Target, a DUF2383 domain-containing protein from Flavobacteriaceae: METFSEEAEIKLNELIEKAIDAEKGFIKASIHVDNPKLKTFFNEKVIERNGYITELRDLLLTQGLDLEDDDDGRLSGILNRVWIDTKALFSLDSDESILEQVREGEKEAIKDYDEILNNHELNPDLRAMLLKQRDAIQASSNKIDYLEHID

Starting design, a 70-residue minibinder: SDELIEKVLEKAKSMDIDEKEYEEFKEKIEKLIKEGNYDVMDLIEVIQKYVDLKSAIELVSFILEEAENN

Computed backbone of the complex, before any changes:
Amino acid sequence: METFSEEAEIKLNELIEKAIDAEKGFIKASIHVDNPKLKTFFNEKVIERNGYITELRDLLLTQGLDLEDDDDGRLSGILNRVWIDTKALFSLDSDESILEQVREGEKEAIKDYDEILNNHELNPDLRAMLLKQRDAIQASSNKIDYLEHID
Amino acid sequence: SDELIEKVLEKAKSMDIDEKEYEEFKEKIEKLIKEGNYDVMDLIEVIQKYVDLKSAIELVSFILEEAENN
């Protein structure tokens, strides 16, 4: 029987929600940074995070897990939004402060992946997917530190 | 404004929108811009339905820059 504990299912759904939040964060970061190298880098991260969300949802559905209600609605394409912060975004963080926010988000994402990988038994397909995604996030985080050394 | 809408639609011509969906896309963009009550994620959510995510980010960046200039 290829099932997950109830706790693992909760953590996996939580991971998807956090990946959606990270994708939103990368979109905002990409739009607001001035440095074109950072814009390009963050655009790549948006695409990658979108792919992780899709991969996770597809695999979990084929394994019979319930996906929790998605308050973003991106995959369904239908969402009624009341959240407005466009003018606040135009009053703008610096590239350095945006990068620091991204750095912290990446650290939290890695911790979330590691918690699941280290504390739950997973079938081989899911484990391989989480390891691949986790390693890619780590590589991304290392590249950020290397490309822009903040003194 | 009508000027912003024209610039946005001109920019969108290069983005490979399915011709069957173009009029729906145009209507939704016009509605959002005329209402003037949109943020980054509102724009992404609408535009992403019609173009790939990379193009959606590019178009949203363009909209926000042009709106600031107008």
């Amino acid at each position: 029987m290829e099932t997950f504990s109830e706790e693992a299912e909760i953590k996996l759904n939580e991971l998807i929600e956090k990946a959606i939040d990270a994708e939103k964060g990368f979109i905002k970061a990409s739009i607001h940074v001035d440095n074109p190298k950072l814009k390009t880098f963050f655009n790549e991260k948006v695409i990658e995070r979108n792919g992780y969300i899709t991969e996770l949802r597809d695999l979990l559905l084929t394994q019979g897990l319930d996906l929790e209600d998605d308050d973003d609605g991106r995959l369904s394409g239908i969402l009624n939004r009341v959240w407005i912060d466009t003018k606040a975004l135009f009053s703008l963080d610096s590239d350095e402060s945006i990068l620091e926010q991204v750095r912290e988000g990446e650290k939290e994402a890695i911790k979330d992946y590691d918690e699941i990988l280290n504390n739950h038994e997973l079938n081989p397909d899911l484990r391989a997917m989480l390891l691949k995604q986790r390693d890619a996030i780590q590589a991304s985080s290392n590249k950020i530190d290397y490309l822009e050394h903040i003194d | 404004s009508d000027e912003l809408i024209e610039k946005v639609l001109e920019k969108a011509k290069s983005m490979d929108i399915d011709e069957k969906e173009y009029e729906e896309f145009k209507e939704k963009i016009e509605k959002l811009i005329k209402e003037g009550n949109y943020d980054v994620m509102d724009l992404i959510e609408v535009i992403q339905k019609y173009v790939d995510l990379k193009s959606a980010i590019e178009l949203v960046s363009f909209i926000l820059e042009e709106a600031e200039n107008n």

The site lay on a helical face of the target. From the binder's third helix, V40 rested on target I31, M41 on target K24, I27 and K28, and I44 on target I27. From its fourth helix, L53 met target V46, I47 and N50, I57 met target V46, and V60 met target I31. No binding was measured, and every structure and outcome here was a computational prediction.

## Variant 1

Relative to the starting design, L to V at position 53 weakened the predicted association. Leucine had lain against target V46, I47 and N50, whereas the variant could not be placed reliably. The shorter, β-branched valine may have failed to reach that surface.

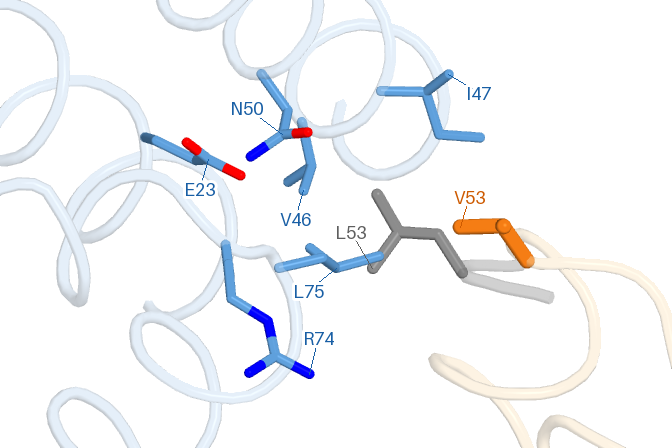
L to V at position 53 near target V46, I47 and N50, with the old side chain gray, the new one orange and target residues blue. Each close-up shows one of several predicted models, with close polar atoms joined by dashes; some don't hold up in repeat predictions, and the text doesn't count them.

## Variant 2

This variant combined D to L at position 42, L to V at 53 and L to M at 64. In a word, the prediction was worse. Binder D42 had made no lasting contact and L64 had only grazed target I31. The binding mode became uncertain, and valine at 53, already unfavorable alone, could have accounted for the loss.

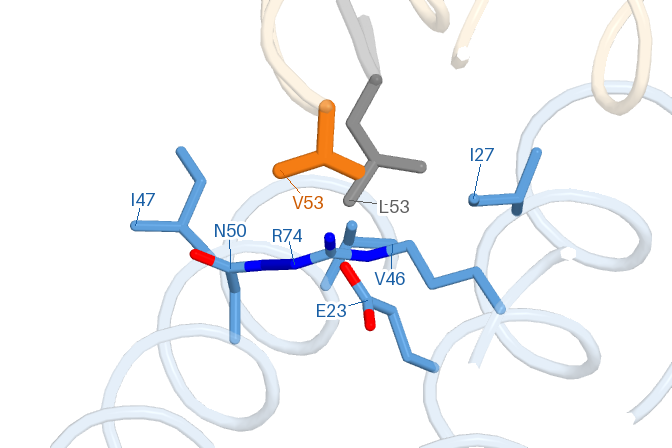
L to V at position 53 among target I27, V46, I47 and N50.

## Variant 3

Together, I to L at position 44, Q to S at 48 and K to T at 49 appeared to impair modelled binding. Binder I44 had rested on target I27, Q48 had brushed target N50 and R74, and K49 had lacked a regular partner. No dependable arrangement emerged, and the loss could not be assigned to one swap.

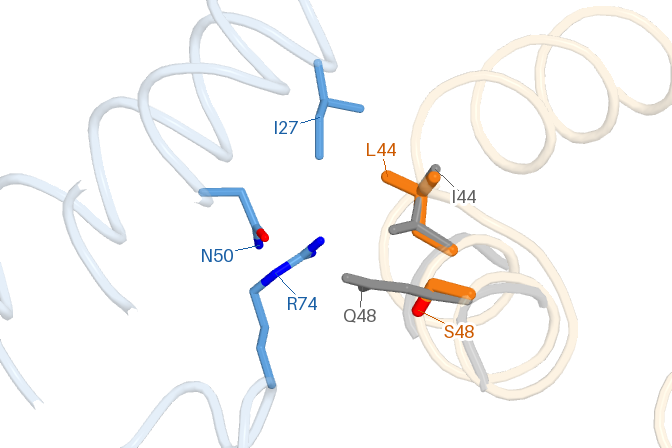
I to L at position 44 and Q to S at 48, laid onto the earlier pose, with target I27, N50 and R74.

## Variant 4

M to I at position 41 left the predicted association essentially unaltered. Methionine had spanned target K24, I27 and K28. Isoleucine preserved the hydrophobic character, although its contacts could not be established with confidence. The starting sequence remained the working design.

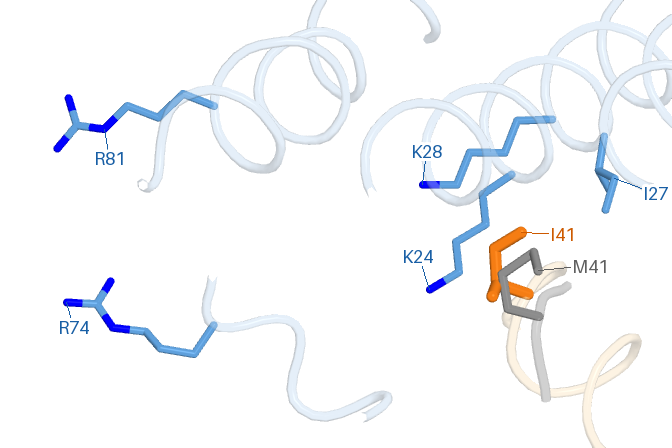
M to I at position 41 beside target K24, I27 and K28.

## Variant 5

For D to E at position 39, S to K at 61 and E to K at 68, the computed verdict was worse. Binder D39, in a loop, and E68, in the fourth helix, had not engaged the target consistently, and S61 had only skimmed target I31. The variant had no well-defined placement, and these marginal contacts did not explain the decline.

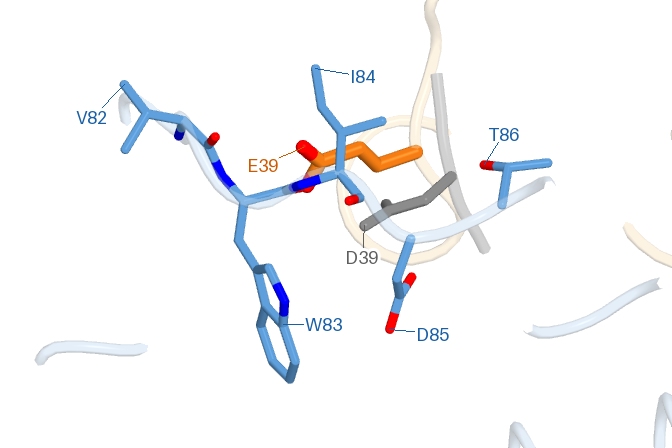
D to E at position 39, laid onto the earlier pose, with target V82 through T86.

## Variant 6

Q to R at position 48 appeared to have little effect on predicted binding. Glutamine had been at the fringe of target N50 and R74. The longer, positively charged arginine formed a salt bridge with target E23, and the binder shifted on the target. The new pairing brought no clear gain, and the swap was not retained at this stage.

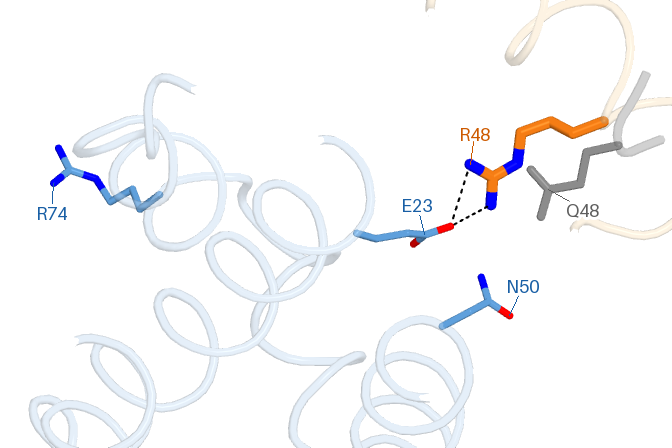
Q to R at position 48 with target E23, N50 and R74.

## Variant 7

Relative to the working design, V to S at position 40, M to I at 41 and Q to R at 48 together strengthened the predicted association. The binder again shifted, with R48 bridging to target E23. Binder S40 kept the contact with target I31, while I41 lay on target K24 and K28, whose long aliphatic stems can support hydrophobic packing, but no longer on I27.

The swaps at 41 and 48 had each been neutral alone, so the gain could have come from serine or from the combination. All three were carried into the new working design.

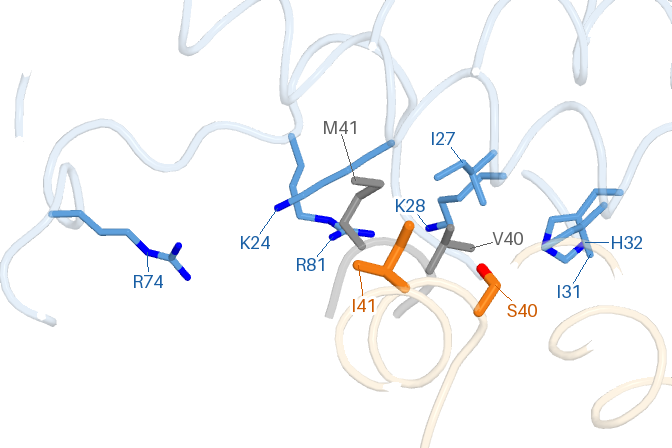
V to S at position 40 and M to I at 41 near target K24, I27, K28, I31 and H32.

## Variant 8

L to F at position 53 was, in short, predicted to be much worse. Leucine's fit against target V46, I47 and N50 gave way to an unresolved interface. A rigid aromatic ring was probably too bulky here, and the earlier valine result also suggested that hydrophobicity alone was insufficient.

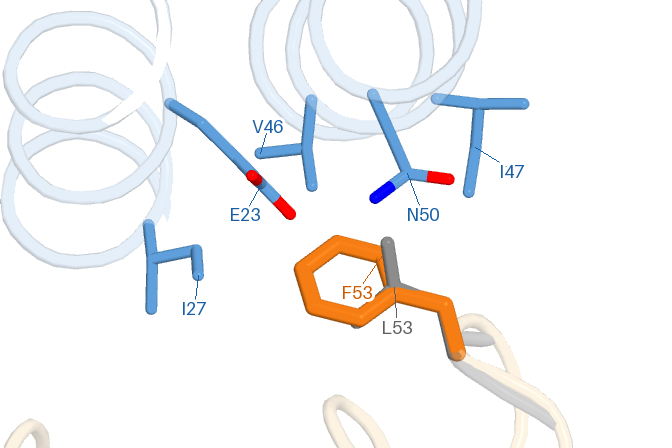
L to F at position 53, laid onto the earlier pose, near target V46, I47 and N50.

## Variant 9

I to M at position 57 appeared to make little difference to modelled binding. Isoleucine had contacted target V46, and the longer, flexible methionine reached target N43 as well. The position seemed to tolerate another nonpolar chain without profiting from the extra reach, and isoleucine stayed.

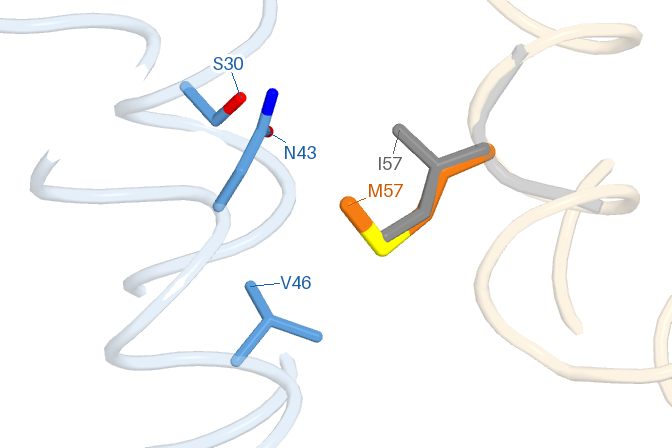
I to M at position 57 with target S30, N43 and V46.

## Variant 10

R to I at position 48 greatly weakened the predicted association. Isoleucine could not form the salt bridge to target E23, and the binder no longer settled convincingly. Since glutamine and arginine had performed similarly in the starting design, the penalty may have reflected a branched hydrophobe in a polar setting, or a greater reliance on the bridge after the shift.

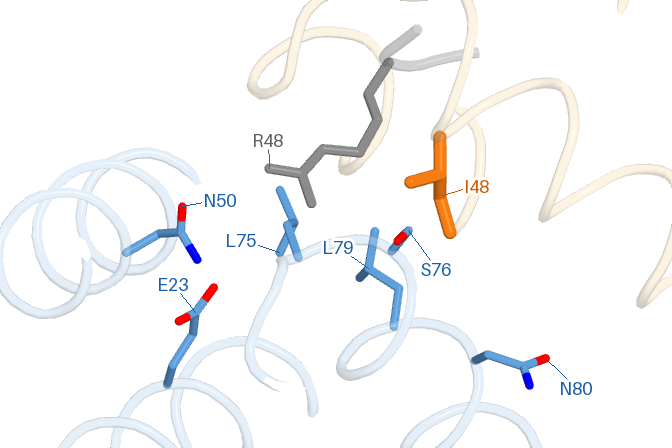
R to I at position 48 near target E23 and N50.

## Variant 11

With R to P at position 48, L to F at 53 and L to I at 64, the prediction was far worse. The variant gave up the arginine paired with target E23 and the leucine on target V46, I47 and N50, while binder L64 had been peripheral to target I31. No trustworthy complex was obtained. Proline tends to disrupt helices, but phenylalanine had been very unfavorable alone, so their shares could not be separated.

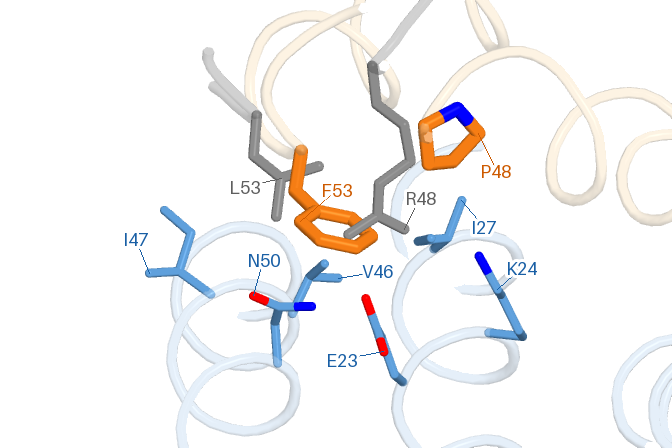
R to P at position 48 and L to F at 53 with target E23, V46, I47 and N50.

## Variant 12

S to G at position 40 appeared to impair predicted binding. Serine had touched target I31, and with glycine the binder's position became doubtful. Removing the side chain plausibly cost that contact and loosened the third helix.

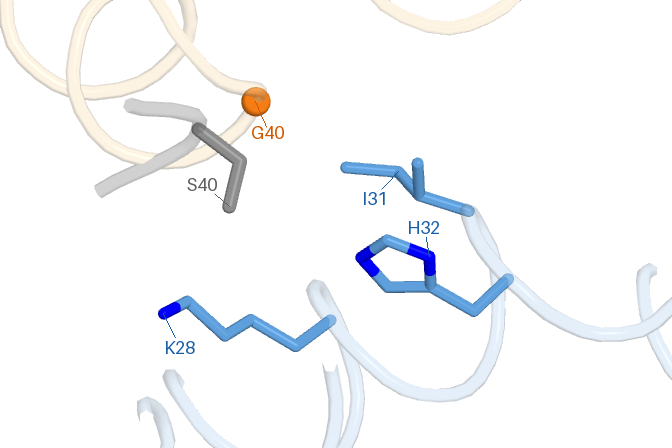
S to G at position 40 beside target K28, I31 and H32.

## Variant 13

L to N at position 53 sharply weakened the computed association. Asparagine put a polar amide where leucine had covered target V46, I47 and N50, and no reliable binding mode remained. Taken with valine and phenylalanine, this suggested that the position needed both leucine's shape and its nonpolar surface.

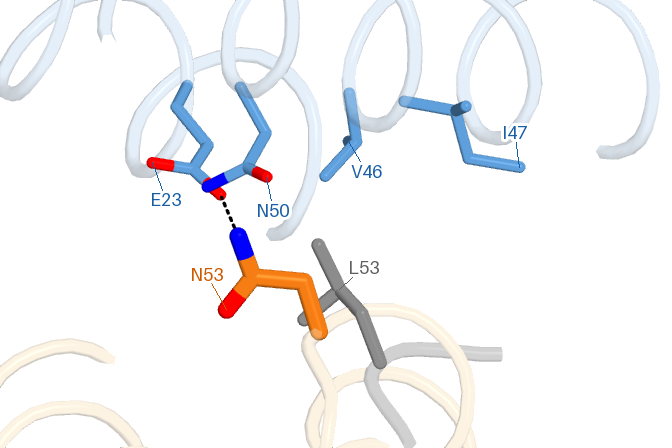
L to N at position 53 near target V46, I47 and N50.

## Variant 14

Summed up in a word, the predicted effect of I to V at position 44 was better. Valine stayed on target I27, and binder I41 and I57 now reached that residue too. Trimming one carbon may have let both helices close around it. The gain came despite binder E45 approaching the like-charged target E23, and this variant became the working design.

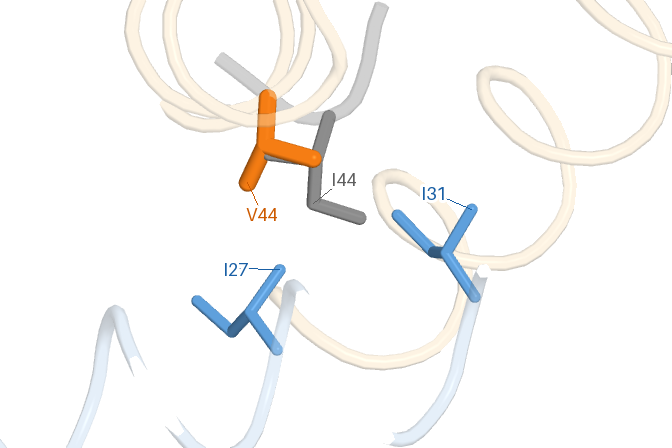
I to V at position 44 with target I27 and I31.

## Variant 15

K to L at position 54 appeared to improve predicted binding substantially. Lysine had found no stable partner, whereas leucine settled against target N43 and I47. Covering I47 with a nonpolar side chain probably extended the hydrophobic patch beside binder L53. The swap joined the working design.

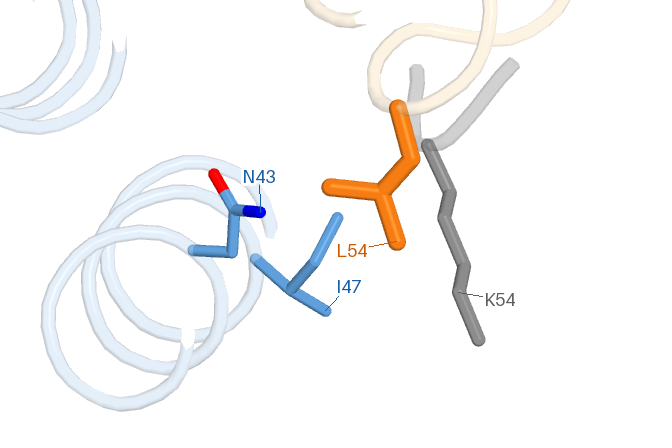
K to L at position 54 with target N43 and I47.

## Variant 16

Relative to the working design, S to L at position 40 weakened the predicted association. Serine by now both touched target I31 and hydrogen-bonded to target H32. Leucine contacted target K28, I31 and F90, and binder I57 also reached I31, but the hydrogen bond was gone. The broader packing apparently did not make up for losing a small polar side chain.

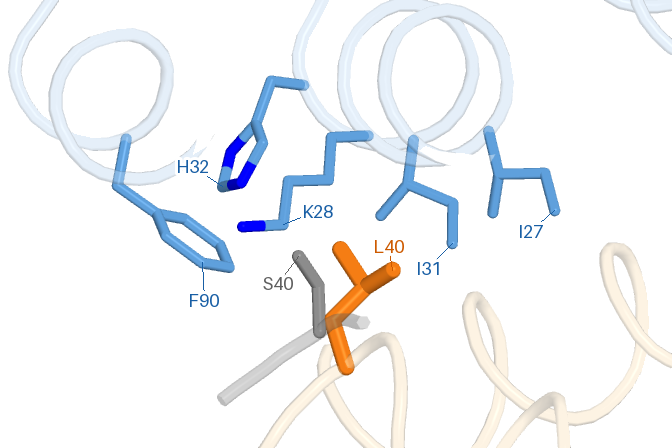
S to L at position 40 among target K28, I31, H32 and F90.

## Variant 17

For I to H at position 57, the modelled outcome was much worse. Isoleucine had lain between target I27 and V46, and the histidine variant could not be positioned with any certainty. Given that methionine had been tolerated, a rigid polar ring was probably ill suited to these aliphatic neighbors.

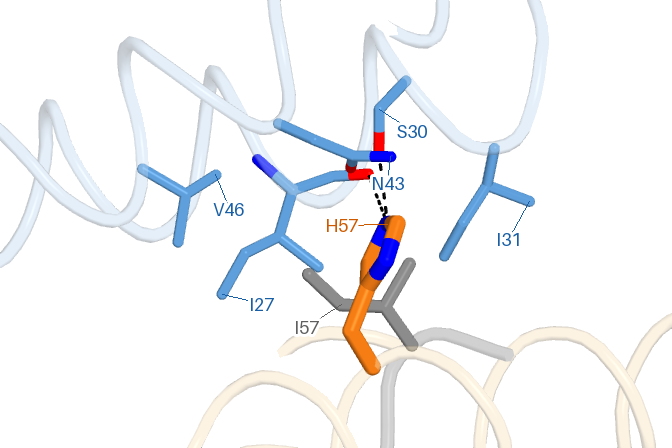
I to H at position 57 near target I27, N43 and V46.

## Variant 18

D to N at position 16 appeared to leave predicted binding about the same. Neither side chain at this loop position engaged the target persistently, consistent with its charge mattering little to the interface. The swap was not kept.

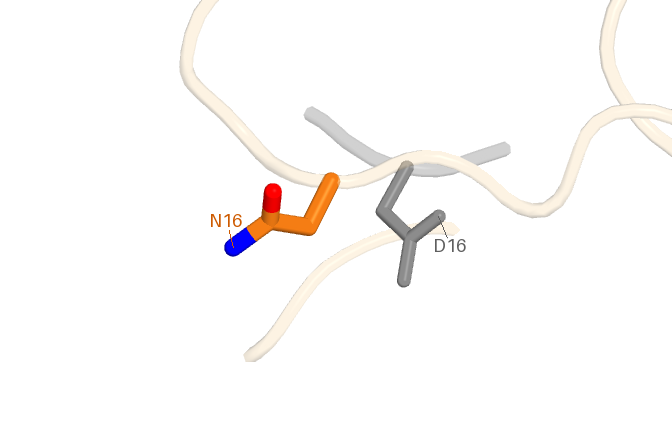
D to N at position 16, with no target residue close enough to be drawn.

## Final design and target preferences

The best design overall was variant 15: SDELIEKVLEKAKSMDIDEKEYEEFKEKIEKLIKEGNYDSIDLVEVIRKYVDLLSAIELVSFILEEAENN

It carried V to S at position 40, M to I at 41, I to V at 44, Q to R at 48 and K to L at 54. Its interface was confidently modelled, and its predicted binding was far better than that of the starting design.

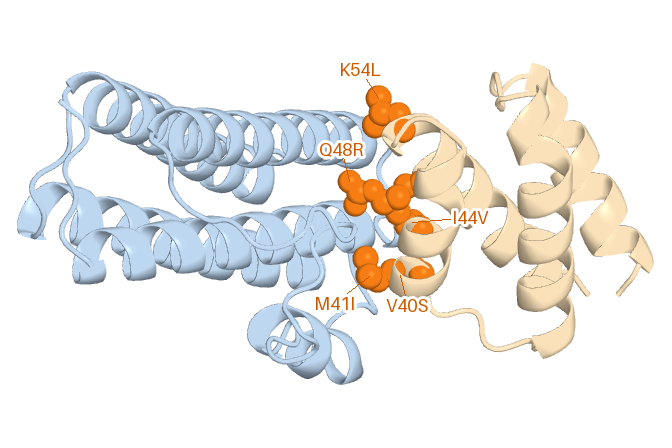
The whole final complex, with the target pale blue, the binder pale orange and side chains that differ from the start as orange spheres.

The predictions favored a closely fitted aliphatic surface on the binder's third and fourth helices. Binder I41, V44 and I57 converged on target I27, with valine preferred to isoleucine at 44. Binder L53 covered target V46 and N50, L54 covered target N43 and I47, and the unvaried V60 covered target I31.

Around this core, the models favored a small polar serine at 40, hydrogen-bonded to target H32, and arginine at 48, paired with target E23. Binder K49 also formed a salt bridge with target D72, and E45 remained near the like-charged target E23, but neither was tested alone.

The predictions argued against smaller, aromatic or polar replacements for leucine at 53, histidine at 57, isoleucine at 48, and glycine or leucine at 40. Additional contacts did not always help, and a side chain's size and polarity appeared to matter more than how much of the target it touched.